# Antibody variants against a HIT domain-containing protein

Target, a HIT domain-containing protein: MIGCPFCEILQNKSREIIWEDGLSFAIRDAYPISPGHTLIIPKRHVDSFWDCTQDEKMSLISGADWIKEDLQISFPSVDGWNLGVNVGAAAGQSVFHVHLHVVPRFEGDVEDPTGGVRGSMPGEANYHSA

Starting antibody Fv, with heavy and light chains each numbered sequentially: VH: EVQLVQSGAEVKKPGESLKISCKGSGYRFSRRFIGWVRQMPGKGLEWMGMIYPYNDEIYYSEKFKVQVTISADKSISTAYLQWSSLKASDTAMYYCARTNPDLQSALDYWGQGTLVTVSS VL: DIVMTQTPLSLSVTPGQPASISCRSSQSLLLEFFPQELHWYLQKPGQSPQLLIYEVSNRASGVPDRFSGSGSGTDFTLKISRVEAEDVGVYYCMQQYQYPRTFGQGTKVEIK

Modelled complex:
């Protein structure tokens, strides 16, 4: 798809493709929030995770597994992980080509990590206070 | 410490074959691309192509696609640049360099260079 | 292939004075929601090239803050706020927005 950054990256080989299989590929995030922050992306231009085929969803998860093992070796001090997909503008999707985030976490990288993905709703992360 | 150590200088005649090497250490060799860059005497840098040793996928600049062969042997952490029949115009310094995905695929470590001289 | 054109090709600078190098691409390097794939390398006399700036403006590890990069689209600039003797060499811009990667022709920086 011309104009799609992930399609152009795959076509142009402009970024290192760390992993790929027949259906998806992995690159480092362009604006990483932690060391090793990686995106797993279907090769087909598909806007929404809900429109991925079952095989594509399995490929994305297989890529996440591979990347986690690779990053564990590259960053032996990794203590945890967040995985997620933003689907739709209301959830913060700005590039409408599916990308699964693999985010390495390190003890102390935030003051209070309670709630994890609950923090996507500001002020809702700490479920013990509600 | 990350290092890329290239094979020594070569003096060759036109028509001879040549294979030069680039050995990587201090990192997981198979998990970073290795690129090759030519620098002709008194000239600038030219991108030749790169290889991903993990799966042997190779990307050539079109100018070099039929001129050289890029390969790797990940079991000994070594990339290669090879000519089947050298020409005088192949006289140049050849560098290998690795990509770093955490620096957005920029070339963060370079070999020391291999001077290839081809003269009749 | 994307052609990268550097100006000037040679620059002679009094120590302590600023230097500025221009790099122009034959087509825009803009990609929505992504940094531009434009890097700068320095080759000191008798040495291998070394990474100086990646993605327009990010200094590589160990690069002094007198080096800065800027620009967008087709026009990019490397600045040295105060040139020192160790800064002599040839500076290359490089794009990796489109296969194949391509270098500019280089700018030689010398001390007067």
């Amino acid at each position: 798809m011309i104009g799609c950054p992930f399609c152009e990256i795959l076509q142009n080989k402009s970024r290192e493709i760390i992993w790929e299989d027949g259906l998806s590929f992995a690159i480092r995030d362009a604006y990483p929030i932690s060391p090793g922050h990686t995106l797993i992306i279907p090769k087909r231009h598909v806007d929404s995770f809900w429109d991925c085929t079952q095989d594509e969803k399995m490929s994305l998860i297989s890529g996440a597994d591979w990347i986690k093992e690779d990053l564990q070796i590259s960053f032996p001090s990794v203590d945890g992980w967040n995985l997620g997909v933003n689907v739709g503008a209301a959830a913060g999707q700005s590039v409408f080509h599916v990308h699964l985030h693999v985010v390495p976490r390190f003890e102390g990288d935030v003051e209070d990590p309670t709630g994890g993905v609950r923090g996507s709703m500001p002020g809702e992360a700490n479920y013990h206070s509600a | 410490e990350v290092q890329l150590v290239q094979s020594g200088a070569e003096v060759k005649k036109p028509g001879e074959s040549l294979k030069i090497s680039c050995k990587g250490s201090g990192y997981r060799f198979s998990r970073r691309f290795i690129g090759w860059v030519r620098q002709m005497p008194g000239k600038g840098l030219e991108w030749m192509g790169m290889i991903y040793p993990y799966n042997d996928e190779i990307y050539y600049s079109e100018k070099f696609k039929v001129q050289v062969t890029i390969s790797a042997d990940k079991s000994i952490s070594t990339a290669y640049l090879q000519w089947s029949s050298l020409k005088a115009s192949d006289t140049a310094m050849y560098y290998c360099a690795r990509t770093n995905p955490d620096l957005q695929s920029a070339l963060d470590y370079w070999g020391q260079g291999t001077l290839v001289t081809v003269s009749s | 292939d994307i052609v990268m054109t550097q100006t000037p090709l040679s620059l002679s600078v009094t120590p302590g004075q600023p230097a500025s190098i221009s790099c122009r691409s034959s087509q825009s390097l803009l990609l929505e929601f992504f940094p531009q794939e434009l890097h700068w390398y320095l080759q000191k006399p008798g040495q291998s090239p070394q990474l100086l700036i990646y993605e327009v403006s990010n200094r590589a590890s160990g690069v002094p803050d007198r080096f800065s990069g800027s620009g967008s689209g087709t026009d990019f600039t490397l600045k040295i706020s105060r040139v020192e003797a160790e800064d002599v060499g040839v500076y290359y811009c490089m794009q990796q927005y489109q296969y194949p990667r391509t270098f500019g022709q280089g700018t030689k920086v010398e001390i007067k």

All structures and effects on binding described here came from computation, not from experiment.

## The target's helices and the loop around Glu16

When heavy p.Arg31Met/light p.Leu31Asp was introduced, the complex was predicted to be weaker than that of the starting design. Heavy Arg31, in CDR-H1, had rested against target Trp66 and formed a salt bridge with target Asp70. Light Leu31, in CDR-L1, had covered Pro5 and Glu8 on another target helix.

The mutant could not be placed reliably on the target, so its contacts were unknown. Methionine cannot form a salt bridge, and aspartate would bring negative charge near target Glu8, so either mutation could have been costly. Neither was kept.

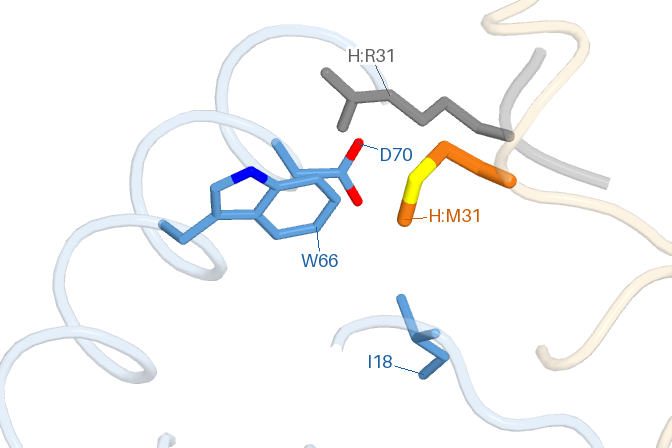
Heavy p.Arg31Met beside target Ile18, Trp66 and Asp70, with the old side chain in gray, the new one in orange and target residues in blue. Dashes in these pictures mark polar contacts in a single prediction; the text goes by what most predictions agree on, which may be fewer bonds.

With heavy p.Ser105Arg/light p.Gln96Leu, the antibody's modelled hold on the target loosened. Both original residues had made hydrogen bonds to the backbone of a target loop, heavy Ser105 (CDR-H3) at Glu16 and light Gln96 (CDR-L3) at Ser14.

Again, no dependable model of the complex emerged. A leucine side chain cannot make a hydrogen bond, and arginine may have been too large for the space that serine occupied. The starting design remained the best so far.

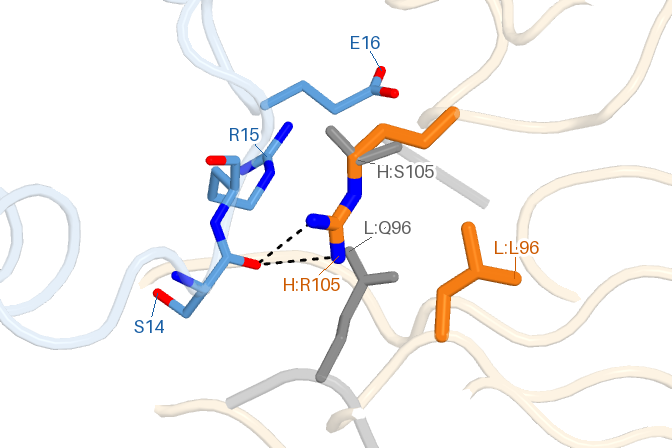
Heavy p.Ser105Arg/light p.Gln96Leu with target Ser14, Arg15 and Glu16.

Heavy p.Phe33Pro produced tighter predicted binding than the starting design. The phenylalanine ring, in CDR-H1, had lain against target Glu16, whereas proline only grazed it. Nearby, heavy Arg31 gained a salt bridge with target Glu69, heavy Arg32 a hydrogen bond to target Ser74, and heavy Tyr52 a contact with target Ile17. Losses included the hydrogen bonds from heavy Tyr54 to target Trp66 and from heavy Gln104 to the backbone of target Asp29.

A large nonpolar ring is a poor partner for a carboxylate, and its removal may have let the loop settle more favorably. The mutation was carried forward.

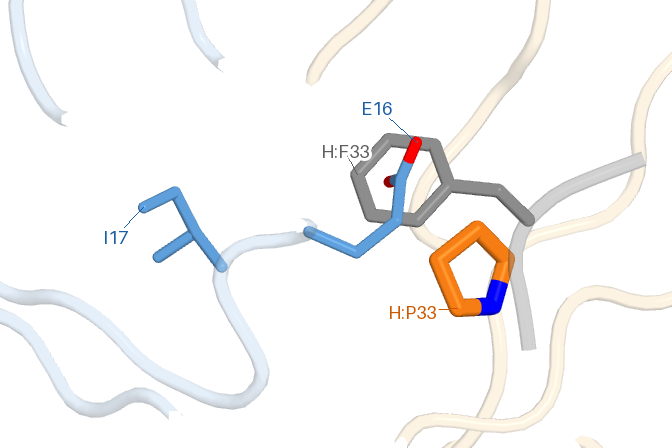
Heavy p.Phe33Pro with target Glu16 and Ile17.

The prediction for heavy p.Ser105Gly/light p.Glu37Thr placed it far above the best design so far. Glycine gave up the hydrogen bond from heavy Ser105 to the backbone of target Glu16 and scarcely reached that residue. In CDR-L1, light position 37 exchanged a salt bridge with target Arg15 for a hydrogen bond to the backbone of target Ser14. Target Arg15 meanwhile acquired a contact with light Leu31 and a hydrogen bond to the backbone of light Pro35.

The smaller residues may have allowed the target loop to seat more closely between the chains, although their separate contributions could not be distinguished. Both were carried forward.

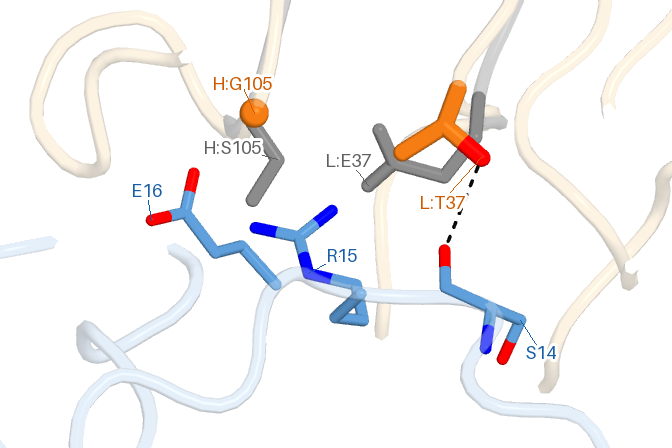
Heavy p.Ser105Gly/light p.Glu37Thr with target Ser14, Arg15 and Glu16.

Heavy p.Pro33Arg, compared with the best design so far, was predicted to enhance affinity. Where proline had hardly met target Glu16, arginine formed a salt bridge with it and added a hydrogen bond to the backbone of target Ile17. Heavy Arg28 also gained a salt bridge with target Glu69, while heavy Arg31 lost some contact with target Trp66 and Asp70.

A long, positively charged hydrogen-bond donor appeared to suit this acidic site better than either phenylalanine or proline. Arginine replaced proline in the design carried forward.

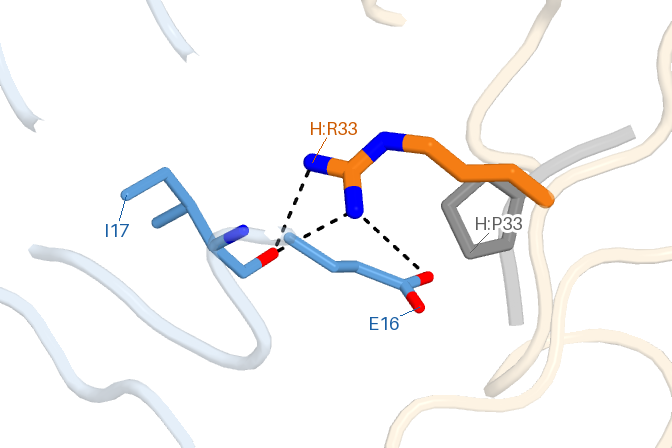
Heavy p.Pro33Arg with target Glu16 and Ile17.

## The light-chain loops and the surroundings of target Arg15

For heavy p.Arg28Asn/light p.Tyr97Ser, predicted binding was down. Heavy Arg28, in CDR-H1, had paired with target Glu69 and leaned on target Ile73, but asparagine kept only a marginal contact with the latter. Light Tyr97, in CDR-L3, had hydrogen-bonded to target Glu8 and Asn12 and lain against target Glu8 and Ser14. Serine merely brushed target Asn12 and Ser14.

Both replacements were polar but apparently too short to reach the original partners, and the pair was discarded.

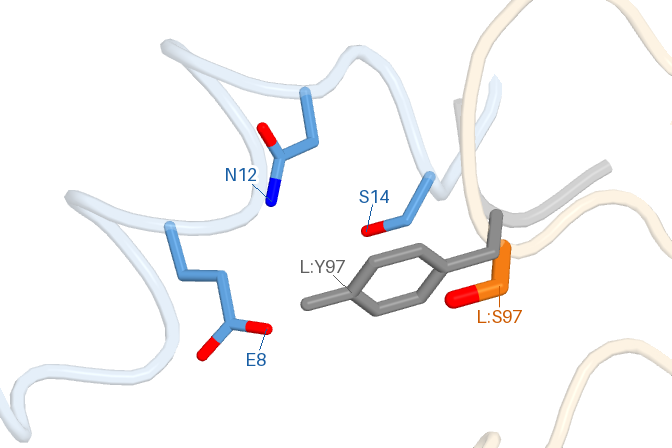
Light p.Tyr97Ser with target Glu8, Asn12 and Ser14.

When light p.Pro35Trp/p.Thr37Glu was introduced into CDR-L1, the modelled complex was weaker than that of the best design so far. Tryptophan touched target Ile9, Arg15, Ile27 and Ala30, but lacked proline's contact with target Tyr31 and the hydrogen bond from its backbone to target Arg15. Glutamate restored the salt bridge with target Arg15 at the expense of the hydrogen bond to target Ser14.

Neighboring light Phe34 lost contact with target Phe6 and Ile9, and light Phe33 with target Val95, which suggested that the bulky indole had displaced part of its own loop. Neither mutation was retained.

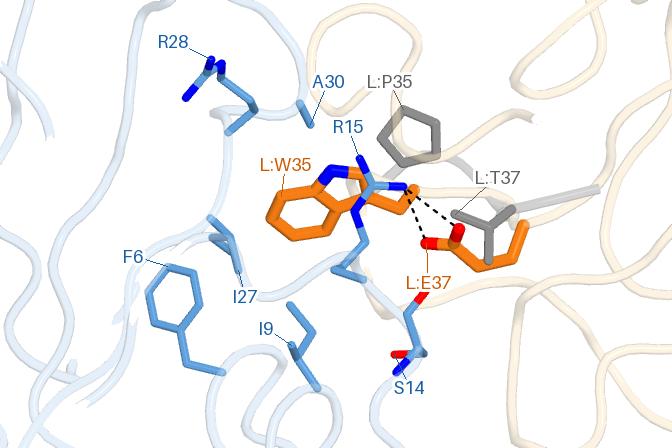
Light p.Pro35Trp/p.Thr37Glu with target Phe6, Ile9, Ser14, Arg15, Ile27 and Ala30.

With light p.Phe34Pro/p.Arg101Leu, the predicted hold on the target loosened greatly. Light Phe34 had occupied a largely hydrophobic patch formed by target Pro5, Phe6, Ile9, Arg15, Ile27 and Ala30, whereas proline reached only target Tyr31. In CDR-L3, light Arg101 had hydrogen-bonded to the backbone of target Lys13, and leucine made no lasting contact. Heavy Gln104 also lost its hydrogen bonds to target Arg15 and Asp29.

Uncovering the patch was a plausible cause, but its effect could not be separated from the loss of the arginine. The pair was rejected.

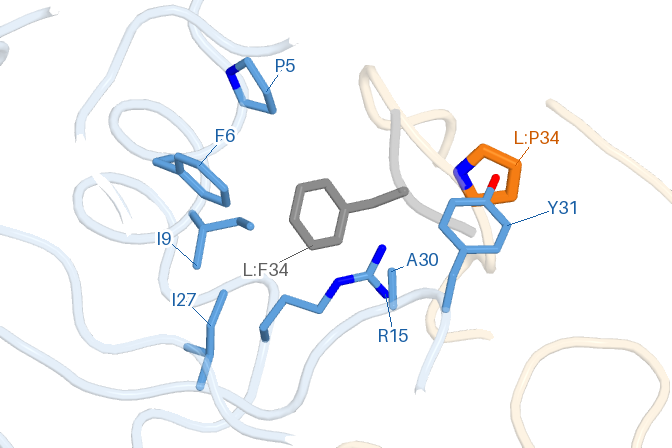
Light p.Phe34Pro with target Pro5, Phe6, Ile9, Arg15, Ile27, Ala30 and Tyr31.

Heavy p.Gln104Lys produced computed binding roughly equivalent to that of the best design so far. This CDR-H3 glutamine had hydrogen-bonded to target Arg15 and the backbone of target Asp29. Lysine lost those bonds and lay along target Arg15 and Arg28, with its positive charge close to the former.

The contacts did not readily explain this tolerance, although a new hydrogen bond from heavy Arg32 to target Ser74 may have compensated. Glutamine was retained.

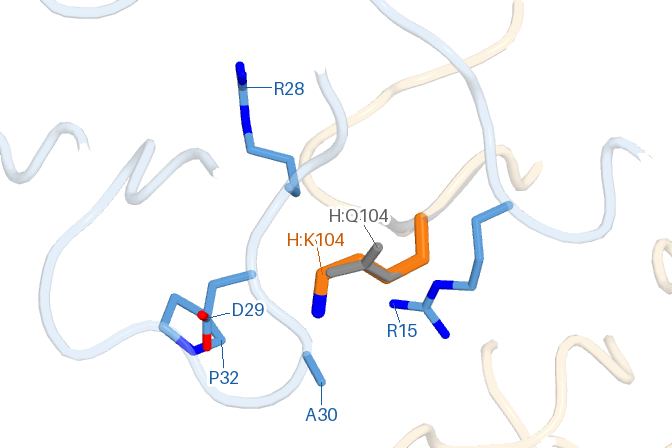
Heavy p.Gln104Lys with target Arg15, Arg28 and Asp29.

## CDR-H1 and CDR-L1

The calculation for heavy p.Arg33Asn placed it below the best design so far. Asparagine still hydrogen-bonded to target Glu16, but the salt bridge and the bond to the backbone of target Ile17 were gone. Contacts also shifted in CDR-L3, where light Tyr97 lost its hydrogen bond to target Asn12.

This single mutation suggested that polarity alone could not replace the charge and reach of heavy Arg33, which stayed in place.

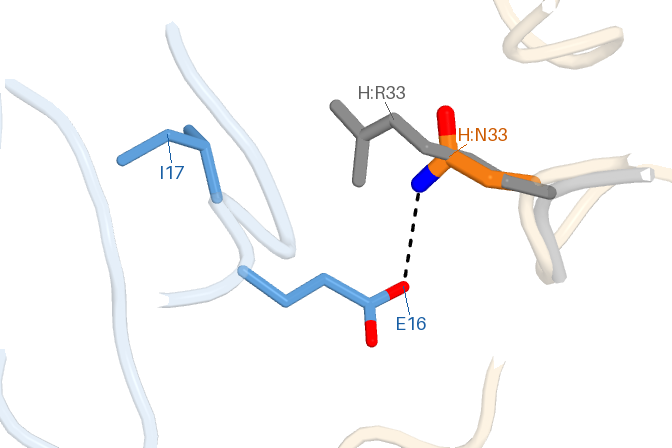
Heavy p.Arg33Asn with target Glu16 and Ile17.

Light p.Leu31Asn/p.Phe34Ile was predicted to reduce affinity relative to the best design so far. Light Leu31 had touched target Pro5, Glu8, Ile9 and Arg15, whereas asparagine kept the Pro5 contact and made a hydrogen bond to Glu8. Light Ile34 still met target Pro5, Ile9 and Arg15 but fell short of target Phe6, Ile27 and Ala30.

Both mutations reduced coverage of the same patch, and the added hydrogen bonding apparently did not make up for it. Neither was carried forward.

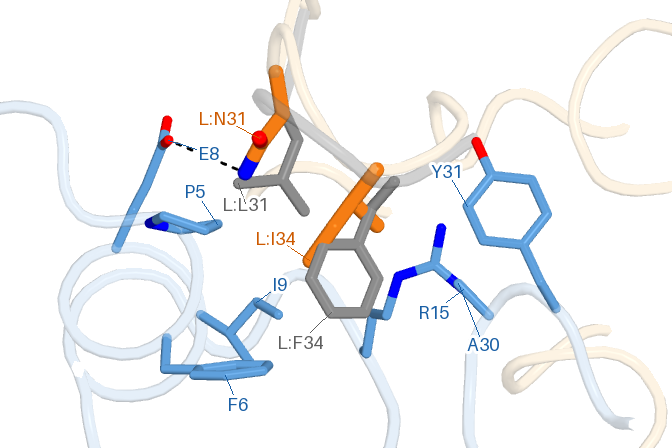
Light p.Leu31Asn/p.Phe34Ile with target Pro5, Phe6, Glu8, Ile9, Arg15 and Ala30.

## The aromatic residues of CDR-H2 and CDR-L1

For heavy p.Tyr52Phe, predicted binding was essentially flat. Heavy Tyr52, in CDR-H2, had rested on target Ile18 and hydrogen-bonded to its backbone. Phenylalanine, lacking the hydroxyl, lay against target Trp66 instead. Among other shifts, heavy Arg32 gained a salt bridge with target Asp70 but approached the like charge of target Arg28.

The hydroxyl therefore seemed dispensable when the ring found another surface to cover. With no clear gain, tyrosine was kept.

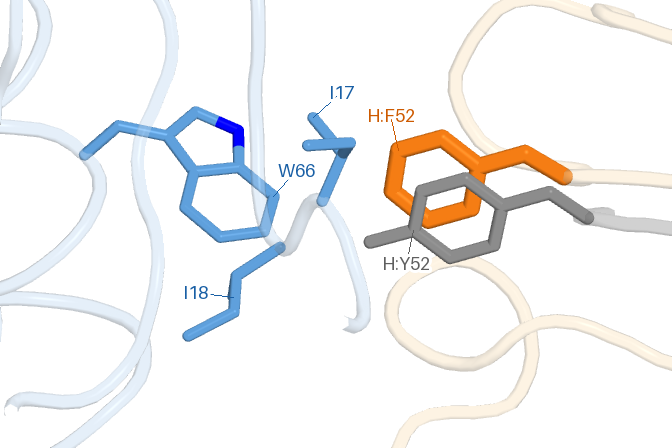
Heavy p.Tyr52Phe with target Ile17, Ile18 and Trp66.

When heavy p.Tyr52Val was introduced, the complex was predicted to be weaker than that of the best design so far. Valine lost the interactions with target Ile18 and found no stable alternative. The salt bridge from heavy Arg33 to target Glu16 also disappeared, as did the hydrogen bond from heavy Tyr54 to target Trp66.

Together with the phenylalanine design, this implied that an aromatic ring was needed to reach the target, and perhaps to support neighboring side chains. Valine was not adopted.

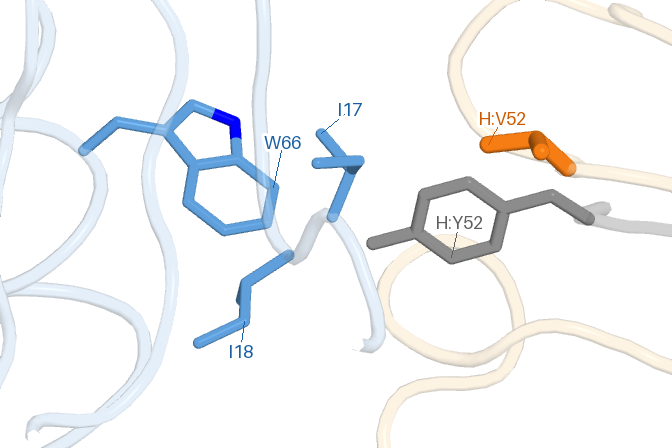
Heavy p.Tyr52Val with target Ile17, Ile18 and Trp66.

With heavy p.Asn100Asp/light p.Phe34Arg, the computed hold on the target loosened. Heavy position 100, in CDR-H3, only skimmed target Glu16 before and after, although aspartate added a negative charge in its vicinity. Light Arg34 retained only target Phe6 from the patch that phenylalanine had covered, and light Phe33 lost target Val95.

The contacts suggested a poor match between a charged side chain and a nonpolar surface, but a cost from aspartate could not be excluded. The pair was set aside.

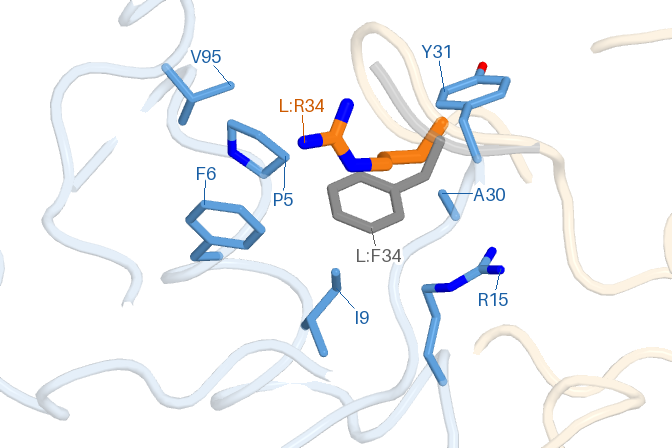
Light p.Phe34Arg with target Pro5, Phe6, Ile9, Arg15, Ala30 and Val95.

Heavy p.Tyr54Phe produced about the same predicted binding as the best design so far. This CDR-H2 tyrosine had both lain against target Trp66 and hydrogen-bonded to it. Phenylalanine lost the bond but contacted target Trp19 as well as Trp66. The extra aromatic contact may have balanced the loss, and tyrosine was retained.

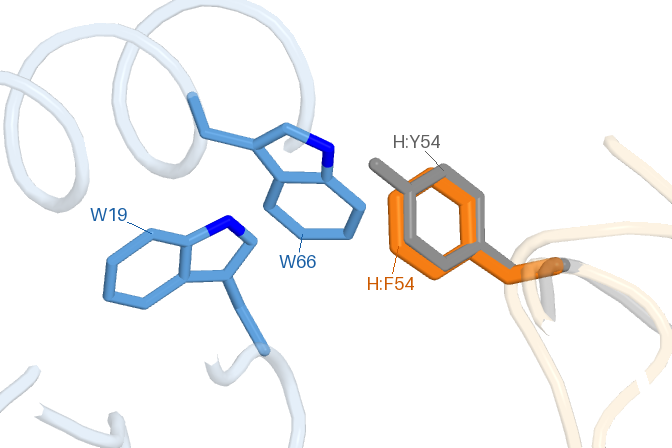
Heavy p.Tyr54Phe with target Trp19 and Trp66.

## The interface as a whole

The best design overall carried heavy p.Phe33Arg/p.Ser105Gly and light p.Glu37Thr. Its interface was modelled with confidence, and its predicted binding was far better than that of the starting design.

Final sequence: VH: EVQLVQSGAEVKKPGESLKISCKGSGYRFSRRRIGWVRQMPGKGLEWMGMIYPYNDEIYYSEKFKVQVTISADKSISTAYLQWSSLKASDTAMYYCARTNPDLQGALDYWGQGTLVTVSS VL: DIVMTQTPLSLSVTPGQPASISCRSSQSLLLEFFPQTLHWYLQKPGQSPQLLIYEVSNRASGVPDRFSGSGSGTDFTLKISRVEAEDVGVYYCMQQYQYPRTFGQGTKVEIK

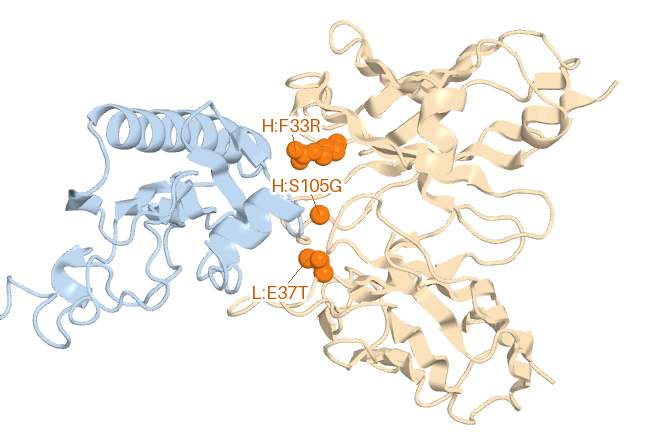
The final complex, with the target in pale blue, the antibody in pale orange and side chains that differ from the start as orange spheres.

On the heavy chain, the predictions favored long, positive side chains facing the target's acidic residues. The clearest case was Arg33 opposite target Glu16, while heavy Arg28 and Arg31 engaged the helix bearing target Glu69 and Asp70. Tyrosine and phenylalanine served about equally at heavy positions 52 and 54, as did glutamine and lysine at heavy position 104.

On the light chain, the favored design placed nonpolar Leu31, Phe34 and Pro35 over the patch around target Pro5, Ile9 and Ala30. Light Tyr97 and Arg101 supplied hydrogen bonds, and light Glu55 paired with target Arg15. Small residues, heavy Gly105 and light Thr37, were favored together beside target Ser14 to Glu16. These preferences rested on modelled contacts and paired mutations, so each was less certain individually.

The predictions argued against phenylalanine or asparagine at heavy position 33 and valine at heavy position 52. The paired designs also cautioned against smaller or charged residues at light positions 31 and 34, added bulk at light position 35 or heavy position 105, and shortening heavy Arg28 or light Tyr97.